Engineer: The target is a nucleoside phosphorylase domain-containing protein from Verrucomicrobiota, possibly a single domain of it: MKALVCFAVAQEKQYFHVRESVHALVTGMGARASACTLARLLEVDHPRLIIAAGFAGGLNPELKLGQMIVDDADLSEHGLNLSGPVELFHGKIHSASQVMVTPFEKASLRKETNADAVDMESSALRSIARNHRIPMVALRVITDPYNEALPLDFNQFMNTAGSMRYGKLACHLLRNPSTVSGLIQFQKKLKYAAQQLGETLNILLDAPA

The starting design is a 71-residue minibinder: MDYDFDSKEQIKEALKEVIEAIDEEGEDISDKSEKIIKRALKLAEKGEDGFSVLIELIAELQELKKKKKKK

This is the structural model for those sequences.
């Protein structure tokens, strides 16, 4: 196997297609779920490259909805051609223990970390990959730029196993119907972002070494 | 290879949680609401993500409530 692409949730993988030399893994959200799931897979599968793929929040004002960011340490060393016909922002992705909901939280995090984008999984996946001496790159698409608030505090609806508590979310939305319109707009942004992510991954991973 | 451990089961479990939440709220689920829920379950079995299915379901139920008020 040439590459393993790790996604936190199936929604991030929606427009990516596996092939003989490129496999996919859905890990769950957050550091614990992603690390545990990847470590278990590496007992039975041996990729030459791990790609931490998925969504990210924008911290750098230059990053817009649908734009791709890459945080690569080793990619060119292992023969994967990231200089294909796609535009990539080369920057720093910081992994946080919770979702950044407000522009204030994002601004504070950028000031503290000097990161360009934020996710919840890349650091944990990188740690596992390093323990197995497998090169890793984080390749993510921006879903919410630095100045956009999320329509909901998703932290209230996630469990420690890395799954969404859909019953609690449904109950909240039934009691707070005004939130649904914001979520519909956010869902459209996620779909657009997932399309950009899948298209980019498919182009980059079809290229010869 | 697509390593997606039990994702269809996770989606089905999520929809059961949604159905239980709707029942717990005491919502009057008409025949049209039941039809919408069944369609959402069918979409989940085809591999649609749980978040999209949930949002569509809630939005359709809210539209049904608006139409009931106008009639």
């Amino acid at each position: 196997m040439k590459a393993l692409v790790c996604f936190a949730v199936a929604q991030e993988k929606q427009y990516f297609h596996v092939r003989e030399s490129v496999h996919a893994l859905v890990t769950g959200m957050g550091a614990r779920a992603s690390a545990c799931t990847l470590a278990r897979l590496l007992e039975v599968d041996h990729p030459r490259l791990i790609i931490a793929a998925g969504f990210a929040g924008g911290l750098n004002p230059e990053l817009k909805l649908g734009q791709m960011i890459v945080d690569d340490a080793d990619l060119s060393e292992h023969g994967l051609n990231l200089s294909g016909p796609v535009e990539l922002f080369h920057g720093k992705i910081h992994s946080a223990s919770q979702v950044m909901v407000t522009p204030f939280e994002k601004a504070s995090l950028r000031k503290e970390t000097n990161a360009d984008a934020v996710d919840m999984e890349s650091s944990a996946l990188r740690s596992i990959a390093r323990n197995h001496r497998i090169p890793m790159v984080a390749l993510r698409v921006i879903t919410d730029p630095y100045n956009e608030a999320l329509p909901l505090d998703f932290n209230q609806f996630m469990n420690t196993a890395g799954s969404m508590r859909y019953g609690k979310l449904a109950c909240h939305l039934l009691r707070n119907p005004s939130t649904v319109s914001g979520l519909i707009q956010f869902q459209k942004k996620l779909k657009y972002a997932a399309q950009q992510l899948g298209e980019t991954l498919n182009i980059l991973l079809d290229a010869p070494a | 290879m697509d390593y997606d451990f039990d994702s269809k089961e996770q989606i089905k479990e999520a929809l059961k949680e949604v159905i239980e939440a709707i029942d717990e709220e005491g919502e009057d689920i008409s025949d049209k609401s039941e039809k919408i829920i069944k369609r959402a379950l069918k979409l989940a079995e085809k591999g649609e993500d749980g978040f999209s299915v949930l949002i569509e379901l809630i939005a359709e139920l809210q539209e049904l409530k608006k139409k009931k008020k106008k009639k």

How does it sit?

Analyst: The structures are models, so every effect on binding is computed, not measured. The binder's opening loop pairs backbones with target strand residues A24 and V26, while its D2 and D4 form salt bridges with target K13. Its first and third helices cover a largely hydrophobic helical patch, from target Y166 to Q187.

Engineer: The first round changes the binder with M1I, V18I and F51S. What happens?

Analyst: Binder M1 touches target H23 and A24, binder V18 meets target Y166 and A170, and F51 lies against target F154, L169, L183 and Q187. Computed binding goes down, and no reliable pose emerges. Losing the aromatic ring may be responsible, but it isn't tested alone.

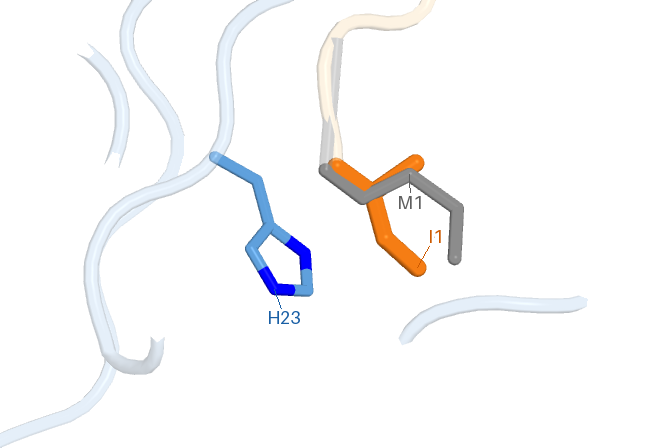
M1I is shown near target H23, with the old side chain gray, the new one orange and target residues blue. The close-ups each come from a single predicted structure, whose polar contacts are dashed; only those that persist from model to model count as bonds in the text.

Engineer: What about Y3I, E27H and I58Y?

Analyst: Y3 lies along the target strand and hydrogen-bonds to target D45, E27 has no stable partner, and I58 meets target L173 and L174. The variant ranks worse and cannot be placed confidently. Either contact region could be disturbed.

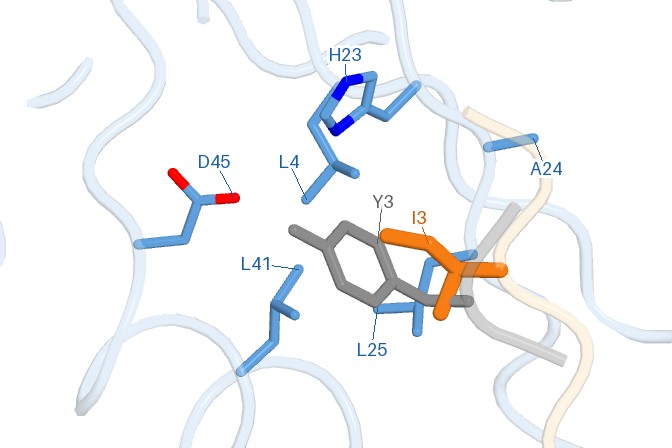
Y3I appears with target H23, L25, L41 and D45.

Engineer: And F5L, A14T and L54R?

Analyst: F5 touches target L25, A14 target Y166, and L54 target L169 and A170. Predicted affinity falls, leaving the pose uncertain. A charged arginine on that hydrophobic patch is a plausible cause.

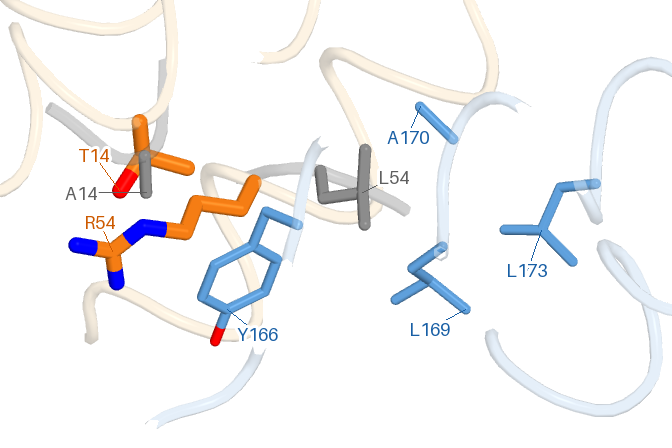
L54R and A14T are drawn with target Y166, L169, A170 and L173.

Engineer: What does D2V do alone?

Analyst: D2, in the opening loop, pairs with target K13. The change is predicted to be harmless but no gain, so the start remains the running best. Valine touches target K13 and V18, perhaps offsetting the loss of both the D2 and D4 salt bridges.

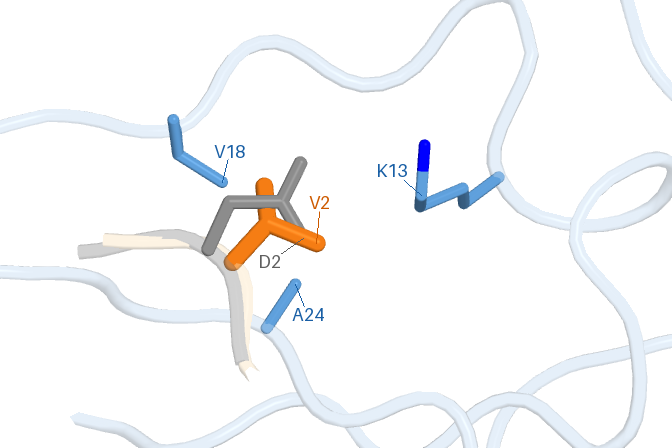
D2V is shown beside target K13, V18 and A24.

Engineer: How about E17Q, I37R and G50A?

Analyst: E17 hydrogen-bonds to the target backbone at Y166 and G167, I37 has no steady contact, and G50 grazes target Y166. Predicted affinity rises, making this the running best. Q17 keeps those bonds, and both it and A50 rest against target Y166. Covering that ring may help, though no change is isolated.

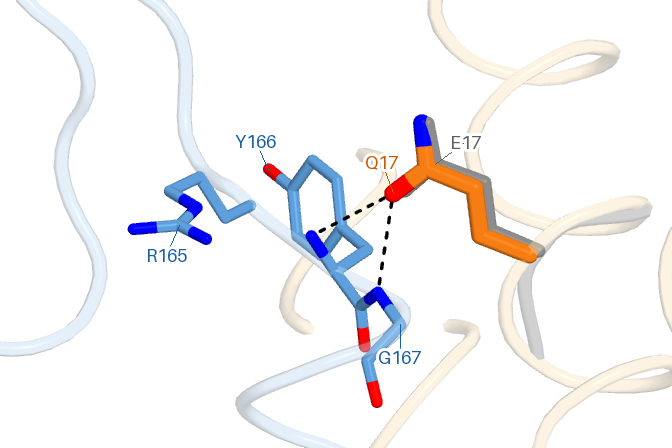
E17Q appears with target R165, Y166 and G167.

Engineer: From there, Y3F, F5G and D49E?

Analyst: Y3 bonds to the target strand and target D45, F5 brushes target L25, and D49 meets target Q11. The combination is predicted to be harmful, with no dependable pose. Phenylalanine lacks tyrosine's hydroxyl, and glycine may loosen the loop.

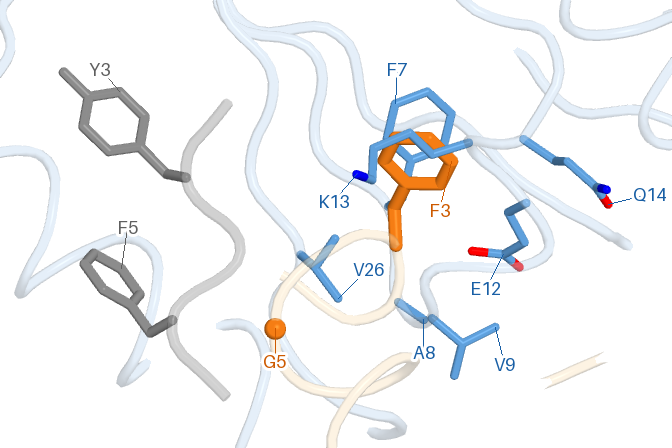
Y3F and F5G are overlaid on the earlier design's pose, with target residues including K13 and V26.

Engineer: What of D4K, D49Q and S52Y?

Analyst: D4 pairs with target K13, D49 touches target Q11, and S52 hydrogen-bonds to target Q187. Computed binding goes down. Y52 gains a bond to target Q11, but K4 sits near target K13, suggesting repulsion between positive charges.

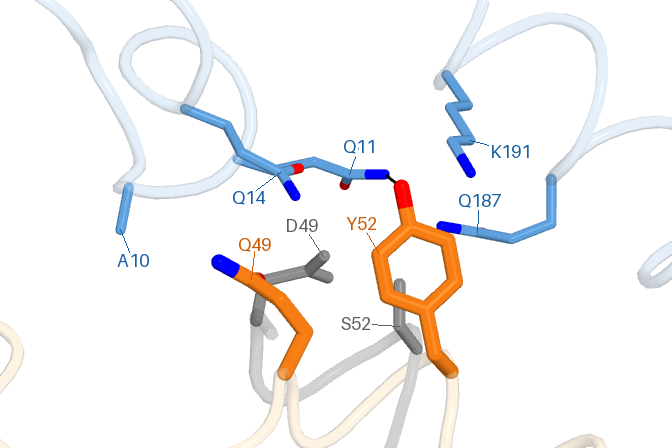
S52Y and D49Q are shown with target Q11, Q14 and Q187.

Engineer: And E25V by itself?

Analyst: E25, on the first helix, touches target L174 and forms a salt bridge with target R175. Predicted affinity holds about level, and the change isn't kept. Valine touches both residues, so nonpolar contact may substitute for the charge pair.

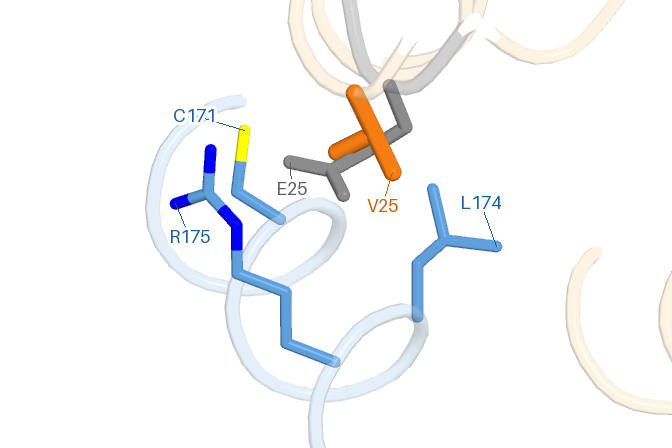
E25V is drawn with target C171, L174 and R175.

Engineer: What about V18I alone?

Analyst: Binder V18, on the same helix, rests on target A170. The change is predicted to be helpful and joins the running best. Isoleucine only skims target Y166 and A170, so contacts don't explain the gain. It does point toward M1I or F51S as the first round's problem.

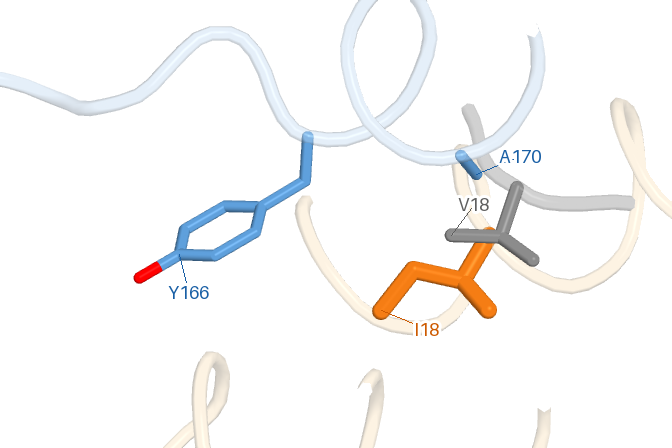
V18I appears beside target Y166 and A170.

Engineer: Then A14T, I18Y and E25W?

Analyst: A14 touches target Y166, I18 skims target Y166 and A170, and E25 pairs with target R175. Predicted affinity falls sharply, and the placement is unreliable. Two bulky rings may overcrowd this helix face.

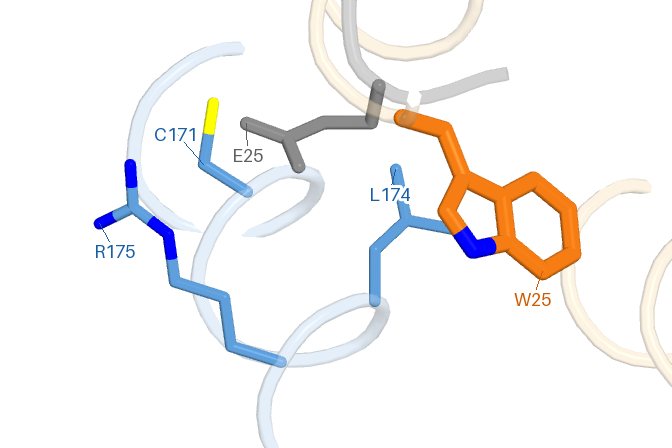
E25W is shown with target C171, L174 and R175.

Engineer: How do I11N, E25V and S52D fare?

Analyst: I11 has no stable partner, E25 meets target L174 and R175, and S52 bonds to target Q187. This ranks far better and becomes the running best. V25 touches target C171, L174 and R175, D52 keeps the hydrogen bond, and binder I29 now reaches target L174 and R175. N11 makes no steady contact. Since E25V alone was neutral earlier, the gain probably involves the other changes or their combination.

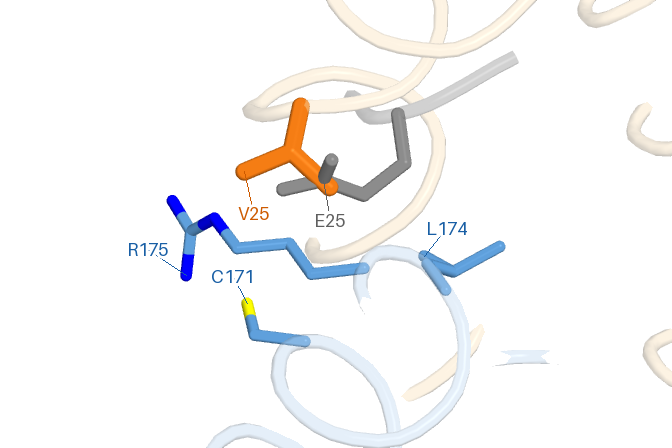
E25V appears alongside target C171, L174 and R175.

Engineer: What about D4N, E20D and E60L?

Analyst: Only D4 has steady partners, target K13 and V26. Computed binding goes down steeply. N4 retains target V26 but loses the salt bridge, and binder I29 loses its contacts. Both losses could contribute.

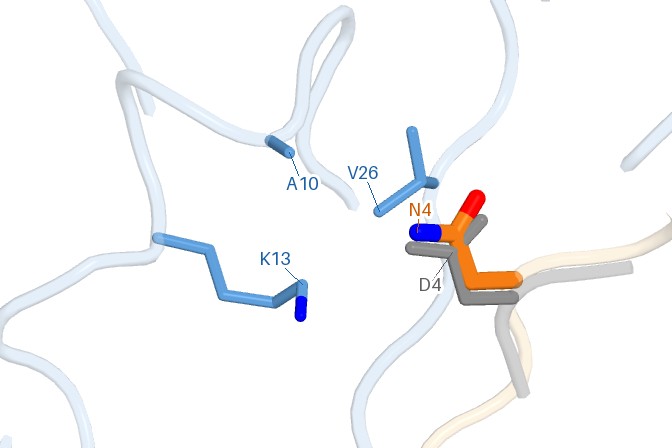
D4N is drawn with target A10, K13 and V26.

Engineer: And D4N with E34A and L61Q?

Analyst: D4 pairs with target K13, E34 has no steady contact, and L61 grazes target L174. The set is predicted to diminish binding greatly. The bridge disappears, Q61 presses on target L174, and binder F51 leaves target F154. A polar amide may suit that leucine poorly.

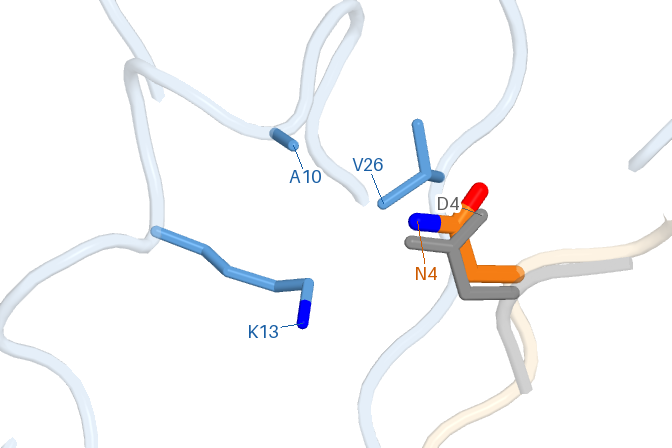
D4N is shown near target A10, K13 and V26.

Engineer: What does D4N do on its own?

Analyst: Again D4 starts against target K13 and V26. The variant ranks worse, though less severely than those combinations. N4 touches only target V26, and binder I29 disengages. The charge probably matters here, although the D2V variant lost this bridge without a predicted penalty.

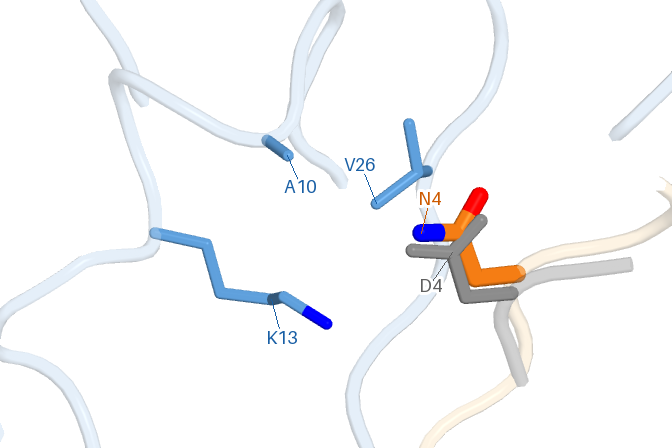
Target A10, K13 and V26 accompany D4N in close-up.

Engineer: And I29V?

Analyst: I29, on the first helix, lies against target L174 and R175. Predicted affinity falls. Valine keeps both partners, but binder A21 loses target C171 and binder F51 loses target F154. The shorter side chain may alter how the helices settle.

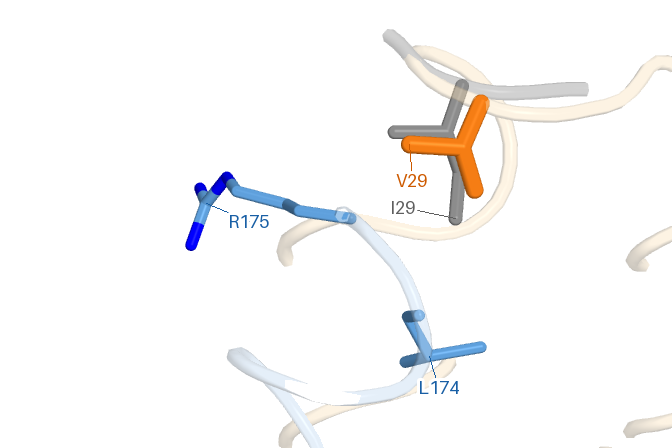
I29V appears with target L174 and R175.

Engineer: What about V53I?

Analyst: V53, on the third helix, has no steady target contact. The change is predicted to be harmful. Isoleucine has none either, yet binder I29 disengages and I58 loses target P177, suggesting an indirect effect through the binder's own packing.

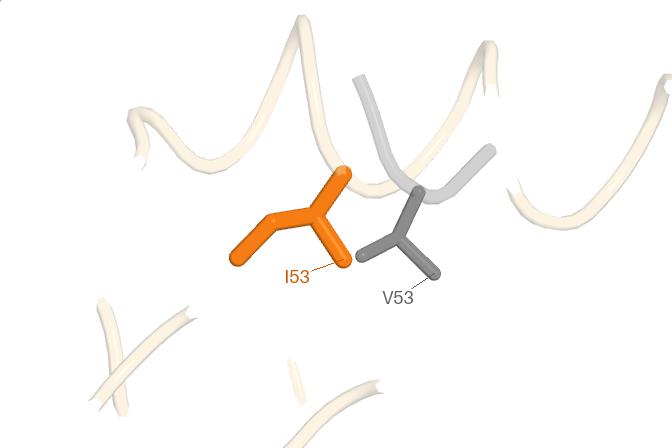
V53I is shown with no target residue close enough to draw.

Engineer: How about D2S, D4Y and I58F?

Analyst: Both aspartates pair with target K13, while I58 touches target L173, L174, P177 and V180. Computed binding goes far down. S2 has no stable partner, Y4 moves to target H23, L41 and D45, and backbone pairing with target A24 is lost. F58 stays on the helical patch. The new tyrosine may displace binder Y3.

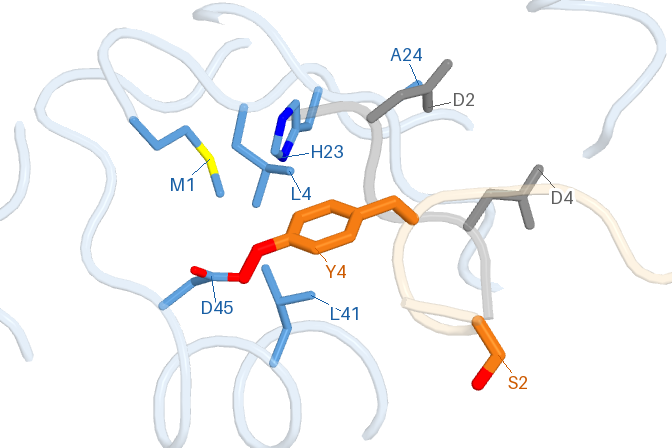
D4Y and D2S appear with target H23, A24, L41 and D45, the old binder overlaid on the new pose.

Engineer: And Q17E, A59V and Q62L?

Analyst: Q17 bonds to the target backbone and touches target Y166, A59 brushes target V180 and I184, and Q62 meets target P177. This ranks worse. V59 and L62 keep similar contacts, while E17 retains the bonds but loses the packing. That may favor glutamine, though the D4 bridge and some binder A21 contacts also vanish.

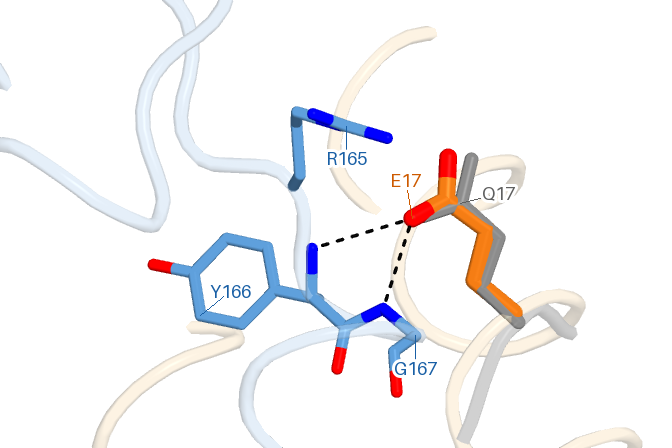
Q17E is drawn beside target R165, Y166 and G167.

Engineer: Which design is best overall?

Analyst: The one carrying I11N, E17Q, V18I, E25V, I37R, G50A and S52D, which ranks far better than the start and has a confidently predicted interface: MDYDFDSKEQNKEALKQIIEAIDEVGEDISDKSEKIRKRALKLAEKGEDAFDVLIELIAELQELKKKKKKK

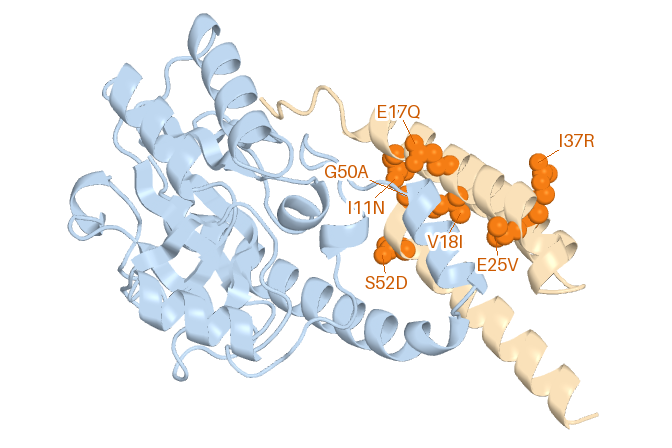
The whole final complex shows the target pale blue, the binder pale orange and side chains that differ from the start as orange spheres.

Engineer: What does this target want from a binder?

Analyst: The predictions favor two anchors. One is a loop paired with the target strand, with tyrosine at binder position 3 reaching target D45 and a negative charge at 4 facing target K13. Position 2 tolerates valine.

The other is a nonpolar helical face. Binder A14, I18 and A50 surround target Y166, joined by Q17, which also bonds to the backbone. Binder V25 and I29 cover target L174 and R175, while F51, L54, I55 and I58 fill out the hydrophobic patch and D52 hydrogen-bonds to target Q187.

The predictions disfavor neutralizing binder D4, shortening I29 or enlarging V53. Less certainly, because those changes came in groups, they also disfavor replacing Y3, putting polar or charged residues at 51 and 54, and adding large rings at 4, 18, 25 or 58.